The target is a YubB ferredoxin-like domain-containing protein from Methylobacterium, or possibly one domain of it.

Target sequence: MANETTLRLTVSGPEASIADFRAAHIVENTNLGYAGSPVRLSFETFAAYPSGEGRNWAYKCWGSAYNAGYFEFIRDEPCLIECRFCAYDDDARPIFEAIARLFPDLSGTIEGEEEGGSYCLSGWIRDGGYTMEEFAWSREHYAKVHGRPYEDP

Starting binder, a helical minibinder of 88 residues: GSGMSAEDFKEFGRLLAEVDRESKKLYHQVKRAILRSGGRNTEELRRLLREAKARAEAAPDPRLRALAAKLDPDASDMNEAQLDRLFD

Modelled complex:
Amino acid sequence: MANETTLRLTVSGPEASIADFRAAHIVENTNLGYAGSPVRLSFETFAAYPSGEGRNWAYKCWGSAYNAGYFEFIRDEPCLIECRFCAYDDDARPIFEAIARLFPDLSGTIEGEEEGGSYCLSGWIRDGGYTMEEFAWSREHYAKVHGRPYEDP
Amino acid sequence: GSGMSAEDFKEFGRLLAEVDRESKKLYHQVKRAILRSGGRNTEELRRLLREAKARAEAAPDPRLRALAAKLDPDASDMNEAQLDRLFD
């Protein structure tokens, strides 16, 4: 019964820092039955899931019930990565905090949309910090996050 | 928190989420509010719990209505052990 929050992340900065980010955190996806992409932005590379812990640990440490799903590159360039992925039941705030802290010379944007229509998200990463703010769901922001117009059910 | 055992709250959430799309949405909002507060009974969580209780009390399923009667939106904070049981 997991609820999907789709997130669109852009990070940019020095080529060496982008290469380090890519190498450390966009890894081979060995669980091809879930998400389907050969690579993923892996939450586990930011905080390894301890043996024997329950889902409450993942909520606290990842801001998501599960590792990221539905990963895709939008842009993958020497000084810029733009990607889309999914967090579950929450919006992965601890992951964006970790990106900002570990890569203080990267800057970026965060856009998000919760699948039930409860909220949208906008934020940024800069100078070792991040913000994320919720606001009312809209078709305009859905399109910004997904790269396609919202289709009424 | 909530005035219910963790097991009762999990069943409440499961049954509420099956009522309709809006109730499923409300359950996820409650769940997220609990996670964000770390178990503290914030004003936002109380508001969401009151709405969840009202929807559950109006539901046709008597099991859900019975669990709704146990729900206390003004109950004390949850501790870490209660949170762990709630989310597995």
């Amino acid at each position: 019964m997991a609820n999907e929050t789709t997130l669109r992340l852009t990070v940019s900065g020095p080529e060496a820092s982008i290469a380090d980010f890519r190498a450390a955190h966009i890894v081979e996806n060995t669980n091809l039955g879930y998400a389907g992409s050969p690579v993923r932005l892996s939450f586990e590379t930011f905080a390894a899931y301890p043996s024997g812990e329950g889902r409450n640990w993942a909520y606290k440490c990842w801001g998501s019930a599960y590792n990221a799903g539905y990963f895709e590159f939008i842009r993958d360039e020497p000084c810029l990565i733009e990607c889309r992925f999914c967090a579950y039941d929450d919006d992965a705030r601890p992951i964006f905090e970790a990106i900002a802290r570990l890569f203080p010379d990267l800057s970026g944007t965060i856009e998000g949309e919760e699948e039930g229509g409860s909220y949208c998200l906008s934020g940024w990463i800069r100078d070792g910090g991040y913000t994320m703010e919720e606001f009312a769901w809209s078709r305009e922001h859905y399109a910004k996050v997904h790269g396609r117009p919202y289709e009424d059910p | 928190g909530s005035g219910m055992s963790a097991e009762d709250f999990k069943e409440f959430g499961r049954l509420l989420a099956e009522v309709d799309r809006e109730s499923k949405k409300l359950y996820h909002q409650v769940k997220r509010a609990i996670l964000r507060s770390g178990g503290r009974n914030t004003e936002e969580l109380r508001r969401l719990l009151r709405e969840a209780k009202a929807r559950a009390e109006a539901a046709p399923d008597p099991r859900l209505r019975a669990l709704a009667a146990k729900l206390d939106p003004d109950a004390s904070d949850m501790n870490e052990a209660q949170l762990d049981r709630l989310f597995d």

The site includes an acidic cluster, formed by the target's D89, D90, D91 and E134, and a helical patch around N56 and Y59. The binder initially faces these with helix 2, helix 5 and its tail. All structures and binding effects here are computed, not measured. Each mutant is built on and compared with the reference, the best design so far, and mutations always refer to the binder.

## Mutant 1

By the model's reckoning, N41G+R50E+D84E is a weaker binder than the reference. In the starting design, D84 on helix 5 hydrogen-bonds to target N56, while N41 and R50 make no steady contact. The mutant has no reliable placement, so contacts cannot identify the cause.

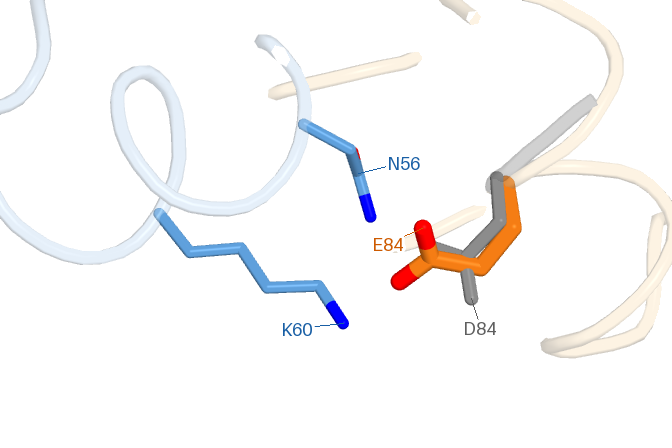
D84E overlaid on the earlier pose near target N56 and K60, with the old side chain gray, the new one orange and target residues blue. In every panel, a dashed line is a polar contact in that particular model; the text goes by what most predictions agree on, which may be fewer bonds.

## Mutant 2

Under K25R+L35M+R36Q+L83V, predicted affinity goes down. On the reference's helix 2, K25 rests against target S118, L35 against Y59, and R36 forms salt bridges with D90, D91 and E134. The new pose is uncertain, but removing a positive charge from that acidic cluster is a plausible cost.

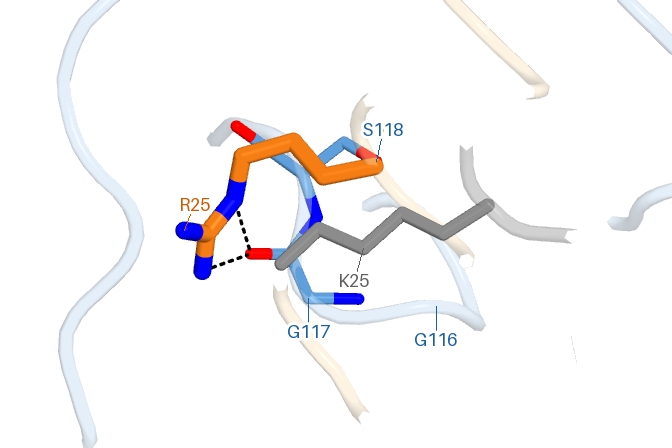
K25R beside target G116, G117 and S118.

## Mutant 3

The Q29K+K31Q+R36L+F87L mutant's computed affinity decreases, and its position is unresolved. Neither glutamine nor leucine can reproduce the salt bridges of K31 to target D89 or R36 to the acidic cluster. F87L also removes an aromatic ring from target Y59. Any of these could matter.

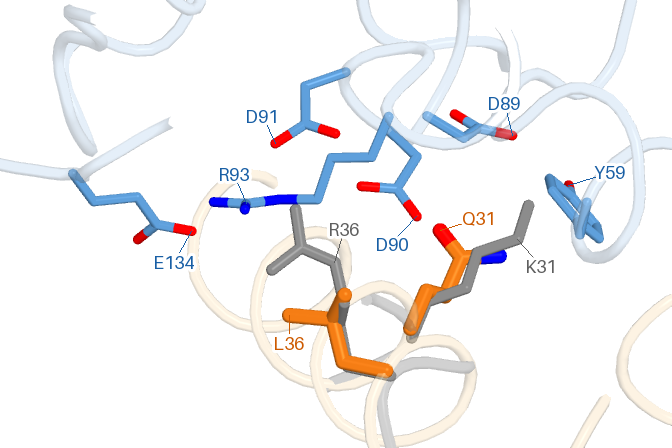
R36L and K31Q overlaid on the earlier pose near target D89, D90, D91 and E134.

## Mutant 4

As far as predicted binding goes, R36K+E80P+L83K is about neutral, and the reference stays. K36 keeps the salt bridge to target E134, loses those to D90 and D91, and no longer crowds the like-charged R93. P80 gives up a bridge to target K60, while binder R21 gains contact with target P153. Retaining the positive charge at 36 may be enough here.

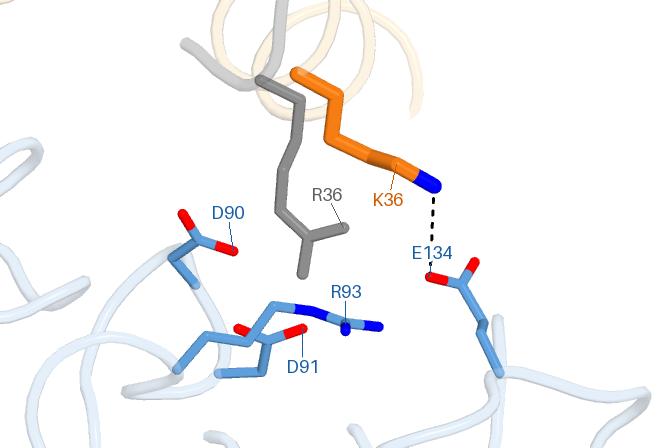
R36K near target D90, D91, R93 and E134.

## Mutant 5

The model rates K25R+H28Y+Q29S+L83D a weaker binder than the reference. H28 originally lies against target M1 and N3, and the larger tyrosine may fit poorly there. With no dependable pose, its effect cannot be separated from the others.

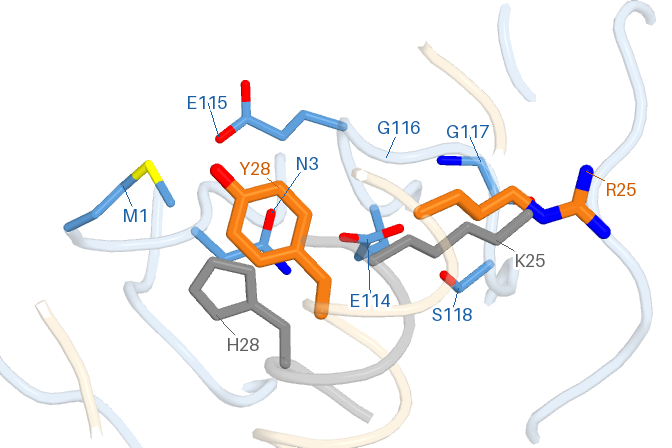
K25R and H28Y near target M1, N3 and the E114 to S118 stretch.

## Mutant 6

Under V30A+R50E+K70E+D84E, predicted affinity goes up sharply, and this mutant becomes the reference. Where D84 hydrogen-bonded to target N56, the longer E84 lies against G54 and R55 and accepts hydrogen bonds from the backbone of R55 and N56. Elsewhere, binder H28 gains a hydrogen bond to target N3, K31 gains one to the M1 backbone, and F87 reaches R55.

Glutamate's extra reach plausibly helps, yet mutant 1 also carried D84E and R50E. The difference lies in adding V30A and K70E or in keeping N41, none of which makes steady contact with the target.

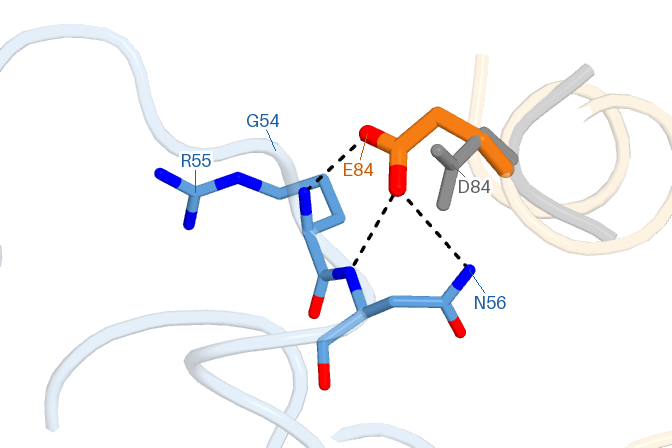
D84E beside target G54, R55 and N56, with the old binder overlaid on the new pose.

## Mutant 7

The Q29N+R32V+L83H+E84N mutant's modelled affinity decreases greatly, and no clear pose emerges. Reference R32 bridges target D90, D91 and E134 and leans on Y119, a job for which valine lacks both charge and length. N84 is likewise shorter than glutamate and neutral, so both ends of the interface may suffer.

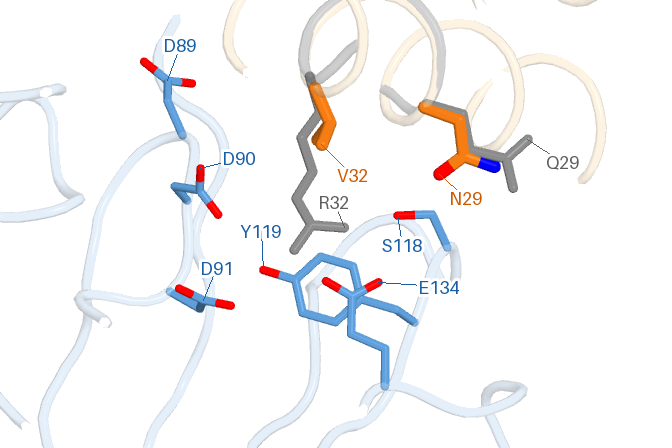
R32V and Q29N overlaid on the earlier pose near target D90, D91, S118, Y119 and E134.

## Mutant 8

For predicted binding, Q29A+N41G+D61S is detrimental. Q29 rested on target S118, which A29 only grazes, and the two loop positions stay clear of the target. Binder F87 gains contacts with target Y66 and D89, but R32 loses its bridges to D90 and D91, which may explain the decline. N41G also appeared in mutant 1, making it a suspect, though never tested alone.

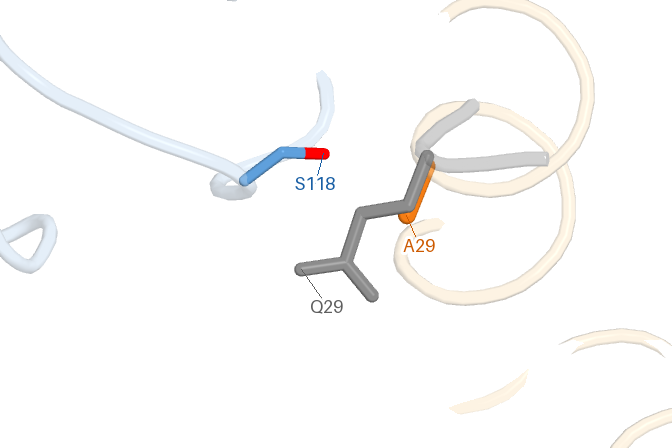
Q29A beside target S118.

## Mutant 9

By the model's estimate, R32Q+L35F+R36E+E84N is a far weaker binder than the reference. Both arginines facing the target's acidic cluster are gone, and E36 would bring a repelling charge. Added bulk against target Y59 and the shorter side chain at 84 may contribute, but the pose is too uncertain to tell.

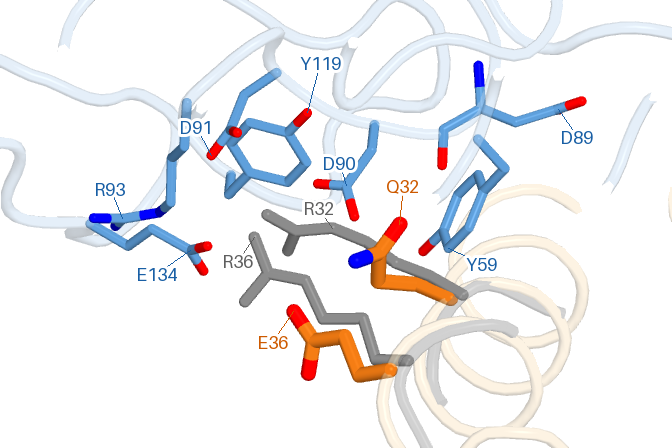
R32Q and R36E overlaid on the earlier pose near target D90, D91, R93 and E134.

## Mutant 10

Under R21P+K31I+F87L, computed affinity drops steeply, leaving no trustworthy pose. In the reference, R21 hydrogen-bonds to target Y150, K31 ties the M1 backbone to D89, and F87 nestles among R55, N56, Y59 and A65. Proline could distort helix 2, isoleucine cannot make lysine's polar contacts, and leucine offers less surface than phenylalanine.

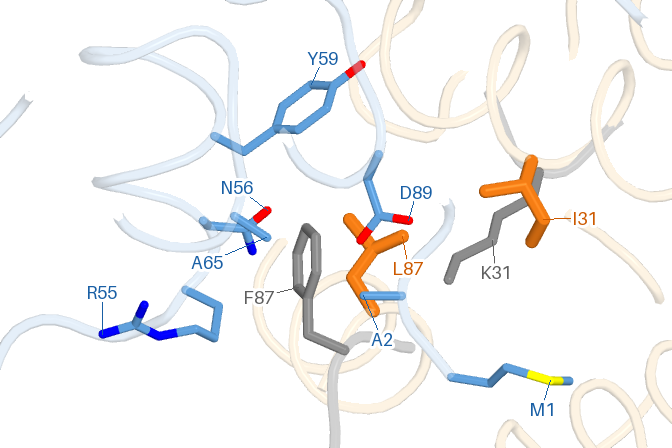
F87L and K31I overlaid on the earlier pose near target M1, R55, Y59, A65 and D89.

## Mutant 11

The K25R+R36G+E80G+L83F mutant's expected affinity decreases greatly. Reference K25 sits against target G117 and S118, while E80 and L83 merely skim the target. The mutant cannot be placed reliably, but losing R36's charge and putting glycines into two helices are both likely liabilities.

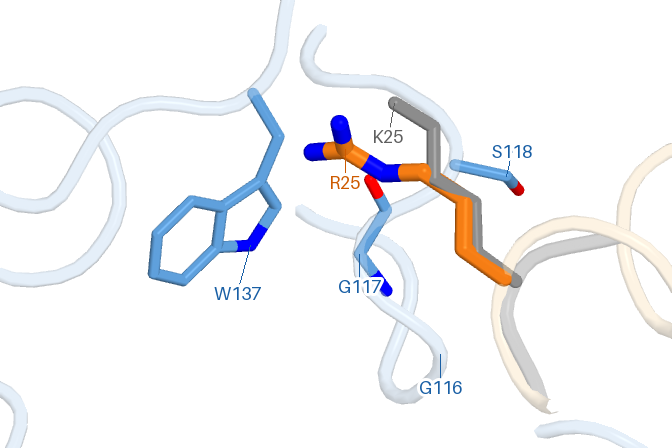
K25R overlaid on the earlier pose near target G116, G117, S118 and W137.

## Mutant 12

As far as modelled binding goes, Q29A+S76F+Q82E is beneficial, and it becomes the reference. A29 again only brushes target S118, positions 76 and 82 make no steady contact before or after, and binder H28 loses its hydrogen bond to target N3. These contacts do not explain the gain. Since mutant 8 shared Q29A, that mutation does not guarantee improvement.

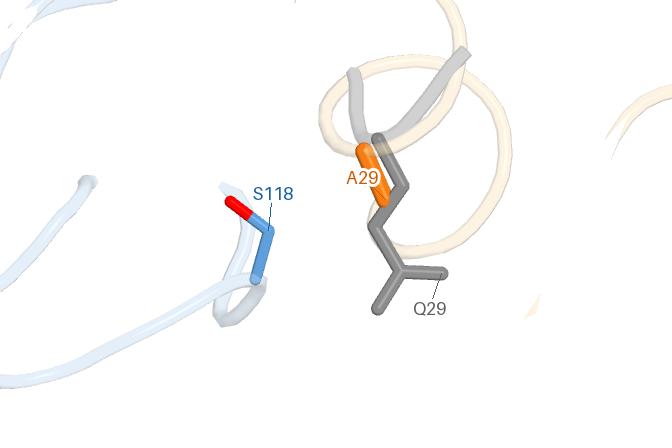
Q29A next to target S118.

## Mutant 13

By the model's reckoning, K24Q+A29Q+L83I is a weaker binder than the reference. Q29 returns to target S118 and I83 picks up N56, but Q24 loses the contact K24 made with G116. Binder R21 also leaves target W137, and H28 loses its packing and hydrogen bond with E114. The hold along this part of helix 2 seems worth more than the added contacts.

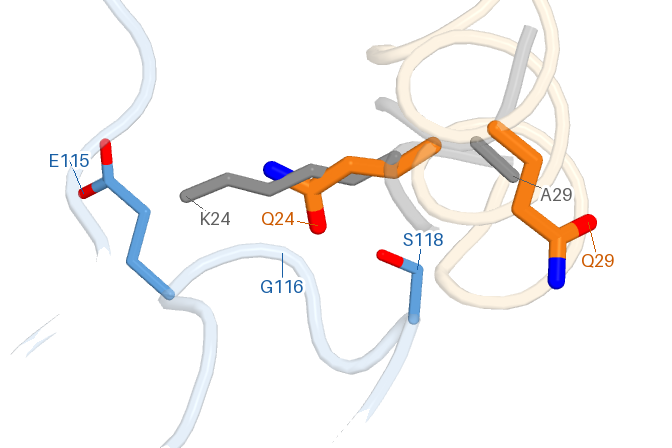
K24Q and A29Q near target E115, G116 and S118.

## Mutant 14

Under R21F+R32L+L35Q+D88L, predicted affinity goes far down, with no settled pose. Leucine cannot replace R32's salt bridges, and phenylalanine cannot donate R21's hydrogen bond to target Y150. Q35 also puts a polar group where leucine covered target Y59 and D89. Each is a plausible mismatch.

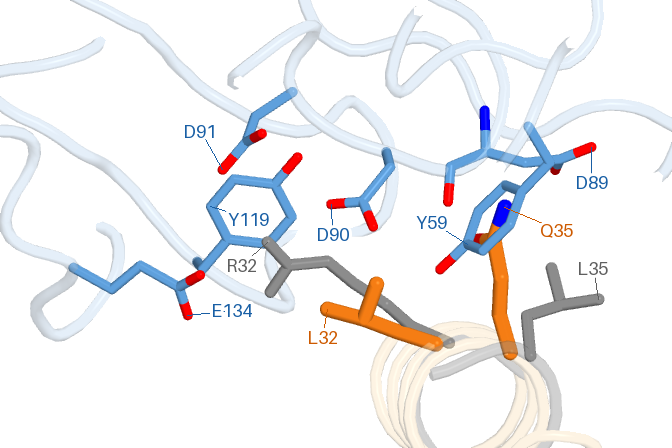
R32L and L35Q overlaid on the earlier pose near target Y59, D89, D90, D91, Y119 and E134.

## Mutant 15

The R14E+R32Y+R36Q+E80A mutant's computed affinity decreases sharply, and its placement is unclear. R14 and E80 had little or no contact with the target. The likelier cause is that tyrosine and glutamine, although able to hydrogen-bond, lack the charge that R32 and R36 offered target D90, D91 and E134.

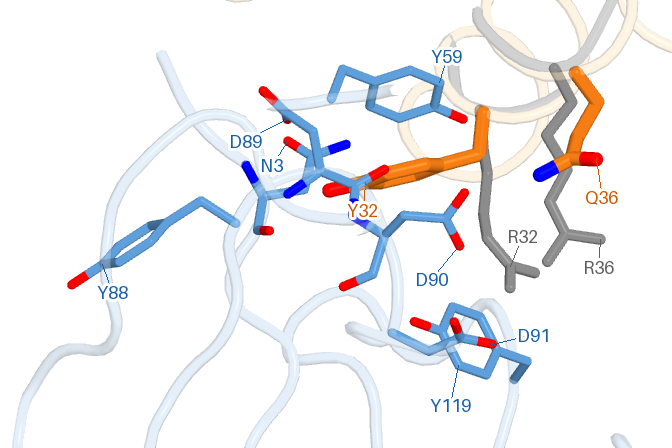
R32Y and R36Q overlaid on the earlier pose near target D89, D90, D91 and Y119.

## Mutant 16

For predicted binding, R14Q+K24Y+R32F+E84R is strongly detrimental, and the pose is again uncertain. F32 might pack against target Y119 but cannot pair with the acids. R84 puts a positive charge beside target R55, where glutamate accepted backbone hydrogen bonds, and Y24 changes the side chain resting on G116.

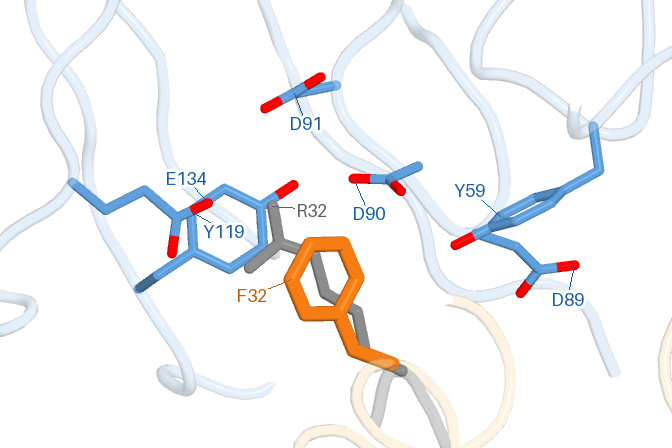
R32F overlaid on the earlier pose near target D90, D91, Y119 and E134.

## What the target wants

The best design is mutant 12, which carries Q29A+V30A+R50E+K70E+S76F+Q82E+D84E. It has a confidently modelled interface and is predicted to bind far better than the start.

Final sequence: GSGMSAEDFKEFGRLLAEVDRESKKLYHAAKRAILRSGGRNTEELRRLLEEAKARAEAAPDPRLRALAAELDPDAFDMNEAELERLFD

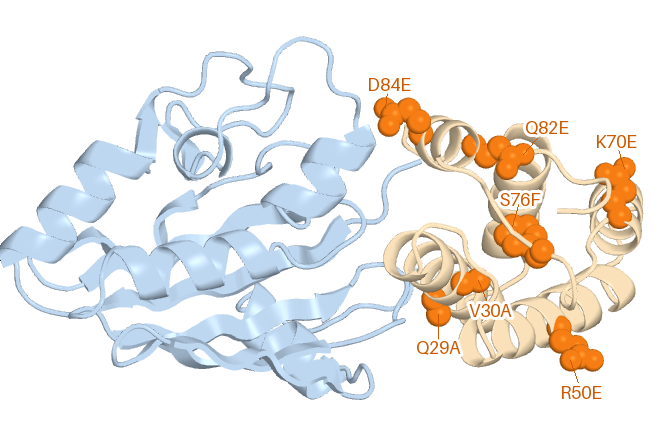
The final complex, with the target pale blue, the binder pale orange and side chains that differ from the start as orange spheres.

The predictions favor long, positive side chains on helix 2 facing the target's acids: K31 for D89, and R32 and R36 for D90, D91 and E134. Lysine appears tolerable at 36, while every mutant that removed the charge at 32 fared far worse. Along the same helix, they favor keeping R21 against target W137 and Y150, K24 and K25 against the G116 to S118 loop, and H28 hydrogen-bonded to E114.

At the target's helical patch, the predictions favor hydrophobic L35 and aromatic F87 on Y59, with a glutamate at 84 reaching the backbone of R55 and N56. They argue against neutral or acidic replacements at 31, 32 and 36, asparagine or arginine at 84, and possibly glycine at 41. Every mutation was tested alongside others, so these preferences remain inferences.